# Reshaping a helical minibinder against an AcrR family regulator

We start with an 85-residue minibinder, two helices joined by a loop, lying across an AcrR family transcriptional regulator from Microbacteriaceae. The structures and binding effects here are all computed estimates, and it would take experiments to confirm them.

Target sequence: MTDQHREKPIPPSRRSSRTHEAVLKAAIELFEKSGYSRMTIDAIADRAGASKATIYRWWAGKGAILLEAFLSGVEADLAFPDSGTLREDLVAQVSALVDVLGQTNLGLMAVALLGEAQHDTQLAAAFRSGWLEPRRTVGRDVLFRATERGELRADLDLEVVLDGLYGPVYLRLLFGHGPLDRPTIETLVDQVLQGIATPERR

Starting binder: MTKEELKKELKELKKNKKKAMKEAKEVEKEVKKRFKEFRESNDEVSEEQTELYDSVLSIIKDFRYALDYAFDKAMLKVLAELRKL

Structure prediction before any mutation:
């Protein structure tokens, strides 16, 4: 009997990395072809060349797979400089959100995930913690530094300010009722700033 | 409190926030590591077990966000008092 020479088997993380990528790619392709409702674990497994048991080892369901695919697609576009005026920093941050969601497949994934999150509390929490909260942390840091400089009032609820900056983007993404172009972003930021800036003294 | 005492308090809050955020992130890393090891050492991992892991991880991430927010609120209160002086 041979001992198979497996004193140190290949780490599962190396094999899992290729299977993991194949599952994400399969989910994206099926989503683009047929939409969220027709994307199934069986179809993802077949396309990825993976078993359902392998998939459930890493993901609780198709929503979790699509969320991870979405998050993987956005990480390359997150960084931007933090060296402008407050206005320019806010315009840049809102523009970055619009740029990510304006990519056809990423925007459609976000809409599908938002819709599914309304009746899947685990997916809602994962979308919030994986997507919403990190972006809001960056924005809150910018707002806090501006407050330290005396540019903003110190009695603000920064979460409500962030809602006012980012909320209109999601609203227009969901309903499609108006543009998300540069002039619109600048108007949004200017109107928010008029409400939060330290009053001028004479 | 004096202006200098408020500035010191703000600086201490920033320091404590950074430490608390780092510790919270390390807890998240530890949970991820333990479940990764569980998945690698077991032939069978059920959908329910994966759902539990995802739920636990989401709770830990939500706690980290809530902690970050609480520090920011505290620091803003100190900053507001500083401006009165």
């Amino acid at each position: 009997m041979t001992d198979q020479h497996r004193e140190k088997p290949i780490p599962p993380s190396r094999r899992s990395s290729r299977t993991h990528e194949a599952v994400l790619k399969a989910a994206i392709e099926l989503f683009e072809k047929s939409g969220y409702s027709r994307m199934t674990i069986d179809a993802i497994a077949d396309r990825a060349g993976a078993s359902k048991a392998t998939i459930y080892r890493w993901w609780a369901g198709k929503g979790a797979i699509l969320l991870e695919a979405f998050l993987s697609g956005v990480e390359a576009d997150l960084a931007f400089p933090d060296s402008g005026t407050l206005r320019e920093d806010l315009v840049a941050q809102v523009s970055a959100l619009v740029d990510v969601l304006g990519q056809t497949n990423l925007g459609l994934m976000a809409v599908a995930l938002l819709g599914e999150a309304q009746h899947d509390t685990q997916l809602a929490a994962a979308f919030r913690s994986g997507w919403l909260e990190p972006r809001r942390t960056v924005g809150r840091d910018v707002l806090f530094r501006a407050t330290e400089r005396g540019e903003l009032r110190a009695d603000l609820d920064l979460e409500v300010v962030l809602d006012g900056l980012y909320g209109p983007v999601y609203l227009r993404l969901l309903f499609g009722h108006g543009p998300l172009d540069r002039p619109t972003i600048e108007t949004l930021v200017d109107q928010v700033l008029q409400g939060i800036a330290t009053p001028e003294r004479r | 409190m004096t202006k200098e005492e408020l500035k010191k308090e703000l600086k201490e809050l920033k320091k404590n926030k950074k430490k608390a955020m780092k510790e919270a992130k390390e807890v998240e890393k530890e949970v991820k590591k333990r479940f990764k090891e569980f998945r690698e050492s077991n032939d069978e991992v059920s959908e329910e077990q994966t759902e539990l892991y995802d739920s636990v991880l989401s709770i830990i991430k939500d706690f980290r966000y809530a902690l970050d927010y609480a520090f920011d609120k505290a620091m803003l209160k100190v900053l507001a008092e500083l401006r009165k002086l």

At one end, the binder's loop and neighboring helix turns met the target's Y56 to A60. Its second helix then ran past target residues S129, E133 and R140 to a patch formed by F144, T147 and L158, where the first helix also reached in with K14. Each mutant was built on, and compared with, the best design up to that point, which we'll call the incumbent.

## R39->Y

Relative to the incumbent, R39->Y weakened the predicted association with the target. The arginine, in the binder's first helix, had rested against target R57 and W58, with a backbone hydrogen bond to R57. The tyrosine mutant could not be placed reliably, so we can only suspect that a rigid ring fitted worse than a flexible chain.

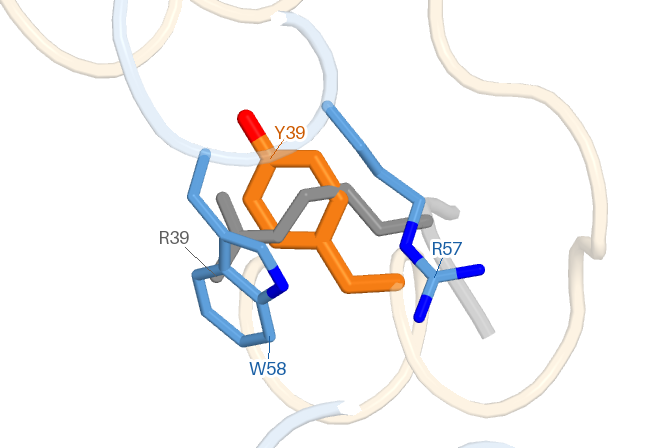
R39->Y beside target R57 and W58, with the old side chain gray, the new one orange and target residues blue. Only one of the repeated predictions is pictured each time, with dashes for its possible hydrogen bonds; only those that persist from model to model count as bonds in the text.

## D72->E and L76->I

With D72->E and L76->I in the second helix, the design became neither a tighter nor a weaker binder in the model. Glutamate kept the salt bridge to target R140 and reached L158, but approached the similarly charged E159. Isoleucine held target F144 and T147 while letting go of L158. The incumbent stayed.

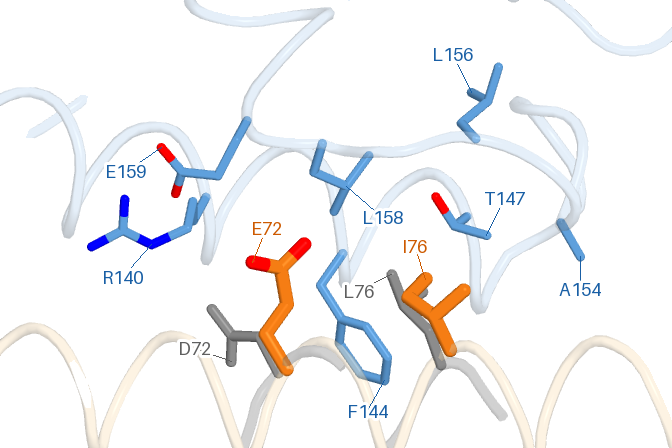
D72->E and L76->I among target R140, F144, T147, L158 and E159.

## E51->Q and L76->M

In terms of predicted binding, E51->Q with L76->M was an improvement, and both were carried forward. Early in the second helix, glutamine rested on target A60, where glutamate had made a backbone hydrogen bond to Q122. Methionine kept leucine's contacts with target F144, T147 and L158 and added A154 and L156. Its longer, flexible chain plausibly filled this largely nonpolar patch better, though we can't divide the credit.

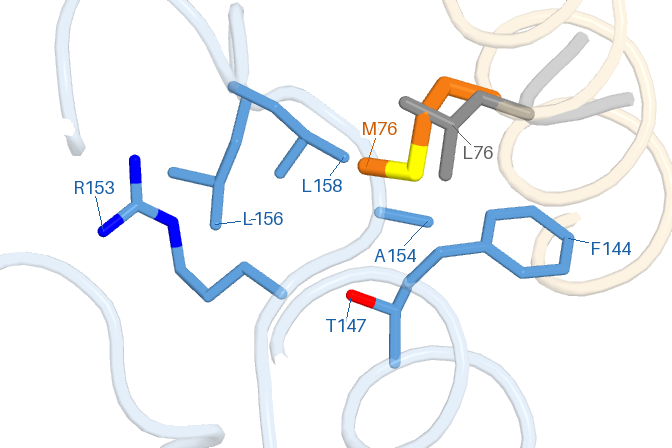
L76->M with target F144, T147, A154, L156 and L158.

## Y69->R

The binder with Y69->R was predicted to outbind the incumbent by a wide margin, and replaced it. Midway along the second helix, tyrosine had leaned on target E159. Arginine kept that contact, lay against R140 and formed a salt bridge with E133. This change came alone, and the likely explanation is a long, positive side chain placed between acidic target residues.

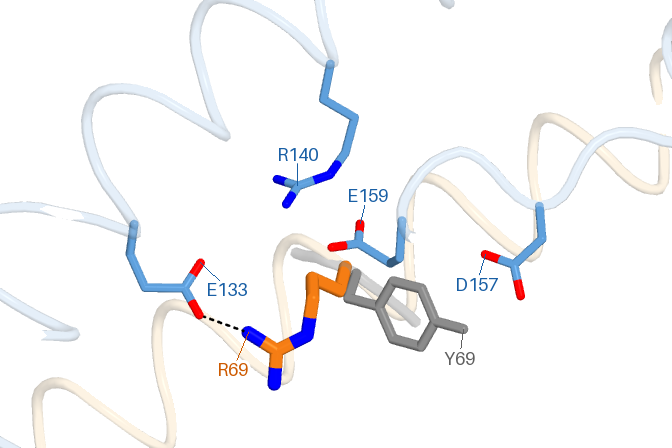
Y69->R with target E133, R140, D157 and E159.

## Y65->H and M76->Q

Together, Y65->H and M76->Q greatly weakened the computed association. In the second helix, tyrosine had covered target S129, E133 and P134, and methionine had occupied the F144 patch. Losing nonpolar surface at both sites may have been costly, but no dependable pose emerged to show us.

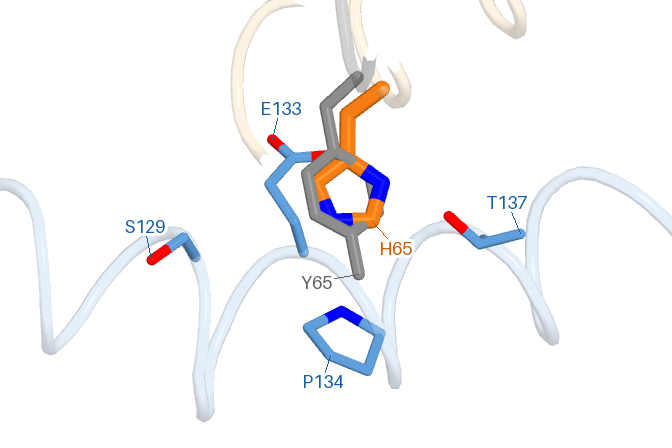
Y65->H near target S129, E133, P134 and T137.

## T50->D and Y65->S

Once T50->D and Y65->S were introduced, the design became a much weaker binder in the prediction. Near the start of the second helix, threonine had hydrogen-bonded to the backbone of target Y56 and R57 and touched W59 and A60. Aspartate, which normally has no hydroxyl to donate such a bond, met only W58. The small serine reached only target E133, and binder V45 and Q51 lost their contacts too.

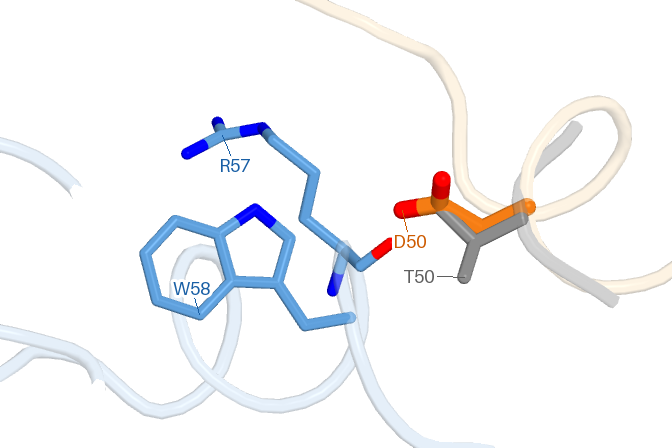
T50->D by target R57 and W58, with the old binder laid onto the new pose.

## R39->W and M76->W

For predicted binding, R39->W with M76->W was a large step backward. Bulky rings replaced flexible chains that had fitted against target R57 and W58 at one end and the F144 patch at the other. Crowding is a reasonable guess, but the placement was too uncertain to blame either site.

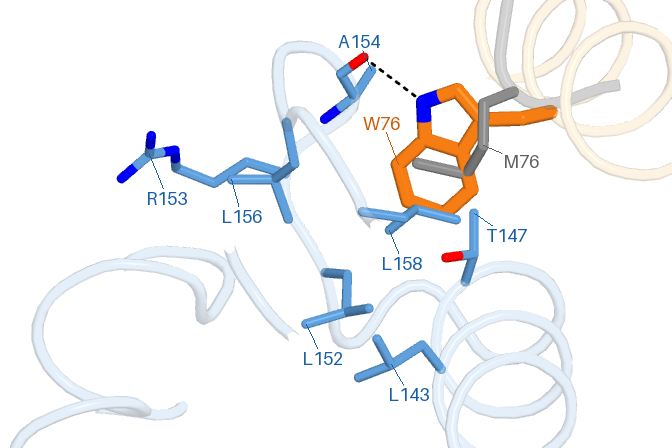
M76->W near target L143, T147, A154, L156 and L158.

## L10->M and D43->W

The binder with L10->M and D43->W roughly matched the incumbent in the calculation and was set aside. In the first helix, methionine settled on target F144, which leucine had only grazed. In the loop, tryptophan traded a salt bridge with target R15 for contact with I10 and a backbone hydrogen bond to R57. Notice that new contacts need not bring a net gain.

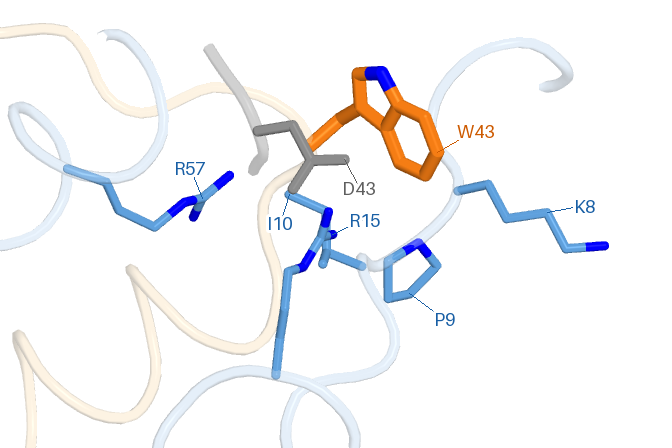
D43->W with target I10, R15 and R57.

## L79->Y and A80->G

Against the incumbent, L79->Y and A80->G sharply weakened the modelled association. Near the end of the second helix, tyrosine kept target F144 and E148 and hydrogen-bonded to the latter, but lost leucine's contact with T147. Glycine hardly reached target A154, where alanine had rested. Poorer packing could explain this, as could glycine's tendency to loosen helices.

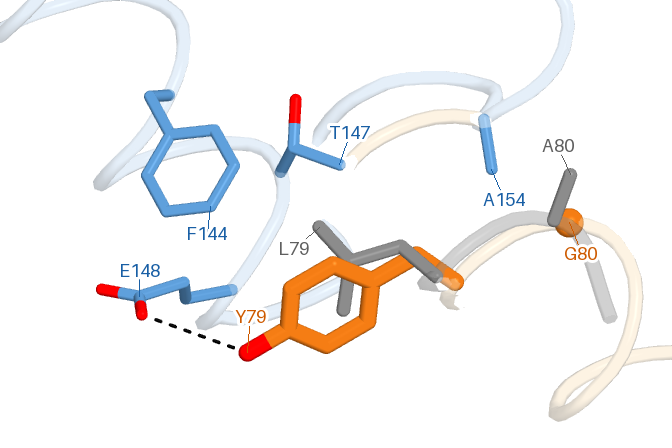
L79->Y and A80->G facing target F144, T147, E148 and A154.

## D54->M and Y65->F

With D54->M and Y65->F, predicted binding became neither tighter nor weaker, and the incumbent remained. In the second helix, aspartate had touched target Q122, while methionine only brushed Q122 and A60. Phenylalanine covered target S129, E133 and P134 just as tyrosine had, suggesting that the hydroxyl was dispensable.

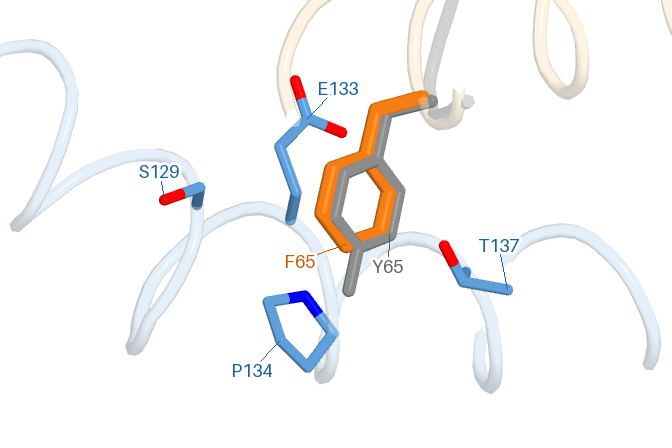
Y65->F against target S129, E133, P134 and T137.

## K14->R and Y65->I

In computed binding, K14->R with Y65->I was a major step back. Arginine preserved lysine's contact with target F144 and its salt bridge to E148. Isoleucine lost target P134, and nearby, binder D68 came close to target E133 and binder R69 to target R136 and R140, all pairings of like charge. That points toward the missing ring, without isolating it.

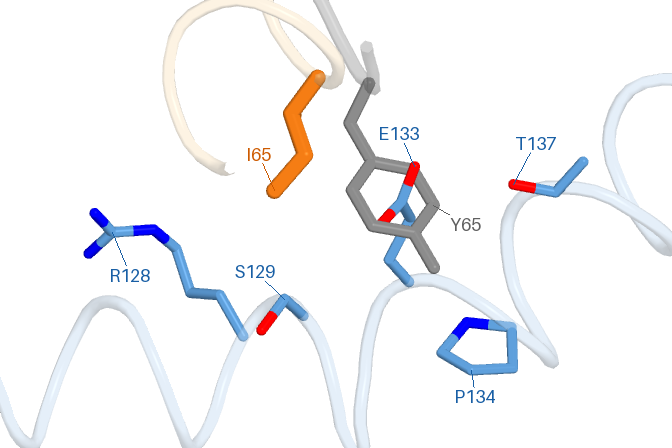
Y65->I near target R128, S129, E133 and P134.

## E37->K and Y65->F

The mutant with E37->K and Y65->F was predicted to perform about as well as the incumbent, and was not kept. Position 37, in the first helix, had no lasting contact with the target under either charge. Phenylalanine again reproduced tyrosine's packing on target S129, E133 and P134.

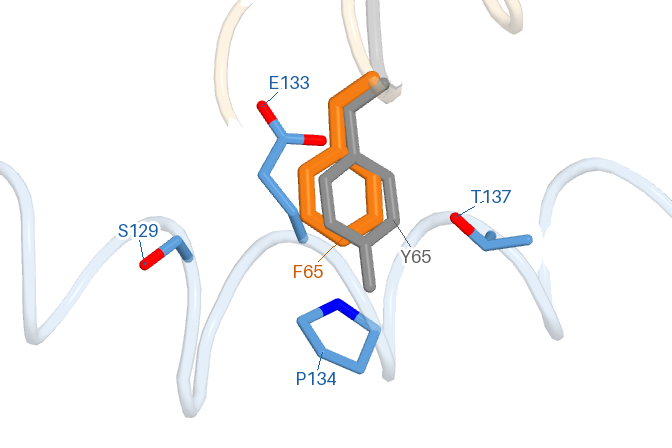
Y65->F alongside target S129, E133, P134 and T137.

## F35->Q and K61->N

Relative to the incumbent, F35->Q and K61->N weakened the expected association. Glutamine lost phenylalanine's glancing contact with target R57, while asparagine, like lysine, touched target S129. Binder R39 even gained a hydrogen bond to the backbone of target W58. These contacts don't explain the loss.

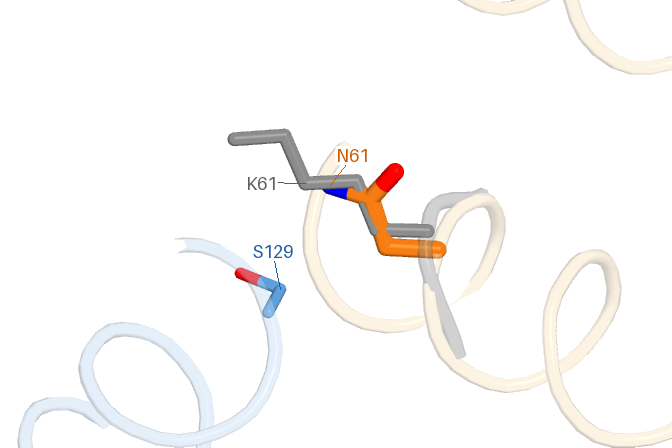
K61->N next to target S129.

## E47->Q and D72->T

Once E47->Q and D72->T were in, the design was a tighter binder in the model and became the incumbent. At the start of the second helix, glutamine kept target Y56 and added A60, hydrogen-bonding to its backbone, as an amide can and a carboxylate cannot. Threonine gave up the salt bridge to target R140 but still lay against it, reached F144 and removed a negative charge near D141. Either change could have supplied the gain.

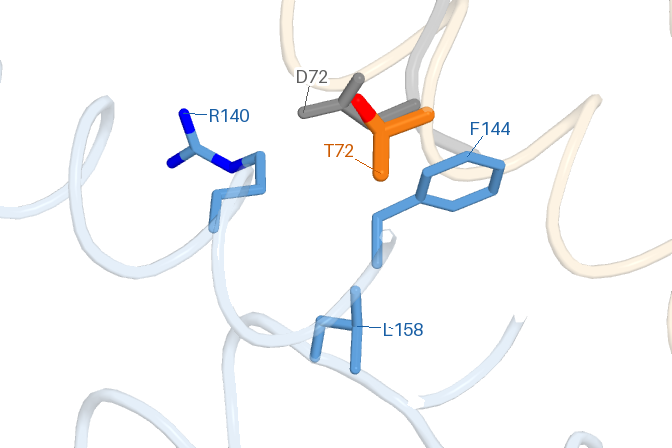
D72->T with target R140, F144 and L158.

## Y65->V and M76->Q

In terms of predicted binding, Y65->V with M76->Q was a step backward. Valine touched only target E133, giving up S129 and P134. Glutamine kept target F144 and L158 and hydrogen-bonded to the backbone of L156, but lost T147 and A154. Contacts around the binder's loop shifted as well. The new polar bonds apparently did not repay the lost packing.

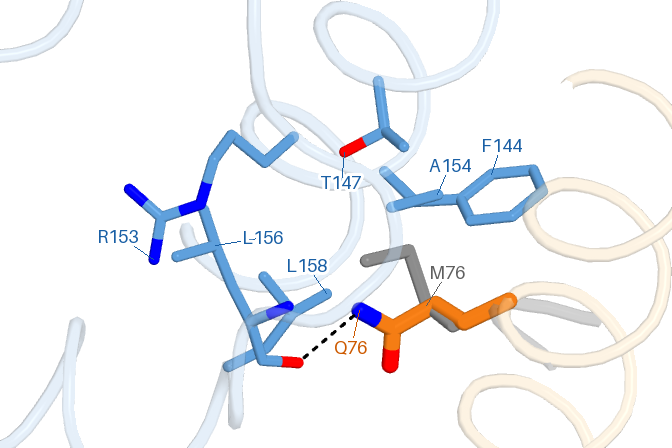
M76->Q among target F144, T147, A154, L156 and L158.

## D54->V and L79->K

The binder with D54->V and L79->K underperformed the incumbent in the prediction. Valine rested on target Q122, which aspartate now only skimmed. Lysine kept target F144 but lost leucine's contacts with T147 and E148, and made no salt bridge to that glutamate. Lost packing may be the reason, though binder Q47 also came away from target A60.

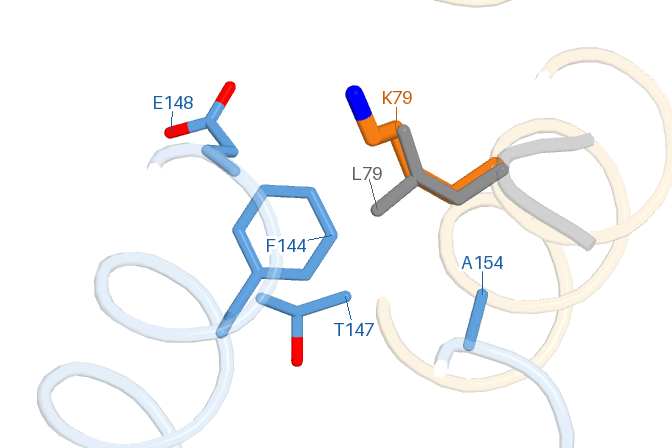
L79->K near target F144, T147, E148 and A154.

## K33->E

Compared with the incumbent, K33->E did not appreciably alter the predicted association, and was not adopted. Neither side chain at this first-helix position engaged the target steadily. Binder T50 shifted its packing from target A60 toward R57 and W58, with no evident consequence.

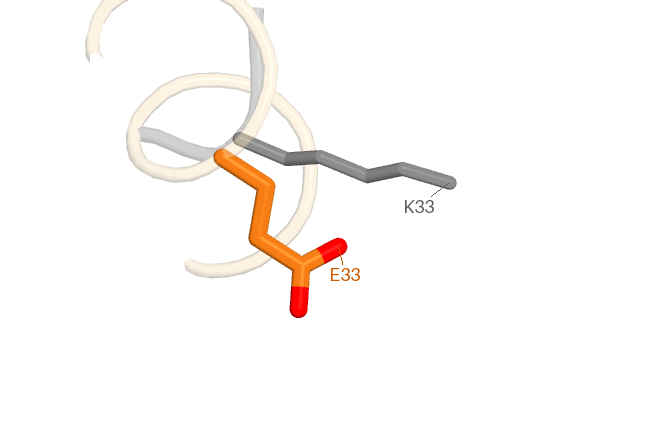
K33->E, with no target residue close enough to be drawn.

## The final design and what the target wants

The best design carried E47->Q, E51->Q, Y69->R, D72->T and L76->M. It was predicted to bind far better than the start, with a confidently modelled interface.

Final binder: MTKEELKKELKELKKNKKKAMKEAKEVEKEVKKRFKEFRESNDEVSQEQTQLYDSVLSIIKDFRYALDRAFTKAMMKVLAELRKL

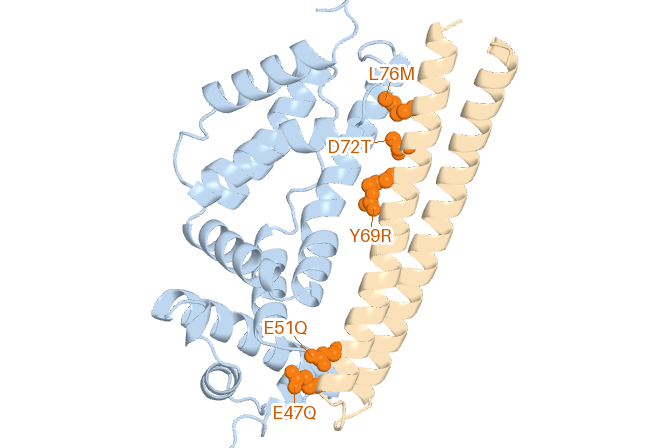
The whole final complex, with the target pale blue, the binder pale orange and the side chains that differ from the start as orange spheres.

So what do the predictions favor? Most clearly, they favor arginine at binder position 69, pairing with target E133. Beside it, position 65 appears to need a six-membered aromatic ring over target S129, E133 and P134. Tyrosine and phenylalanine both served, while every mutant with histidine, serine, isoleucine or valine there fell back, always alongside another change.

Around target F144, T147, A154 and L158, the predictions favor moderately sized nonpolar side chains: methionine at binder position 76, leucine at 79 and alanine at 80. Mutants that brought in glutamine, lysine, large rings or glycine there did worse. Binder K14 and R83 bordered this patch with polar bonds, and uncharged threonine suited position 72, where a salt bridge proved dispensable.

At the target's Y56 to A60 stretch, the favored arrangement has binder Q47 and T50 hydrogen-bonding to backbone, with Q51 and a flexible R39 alongside. The predictions argue against aromatic rings at 39 and, less certainly, aspartate at 50. Above all, they discourage giving up close packing for an extra hydrogen bond.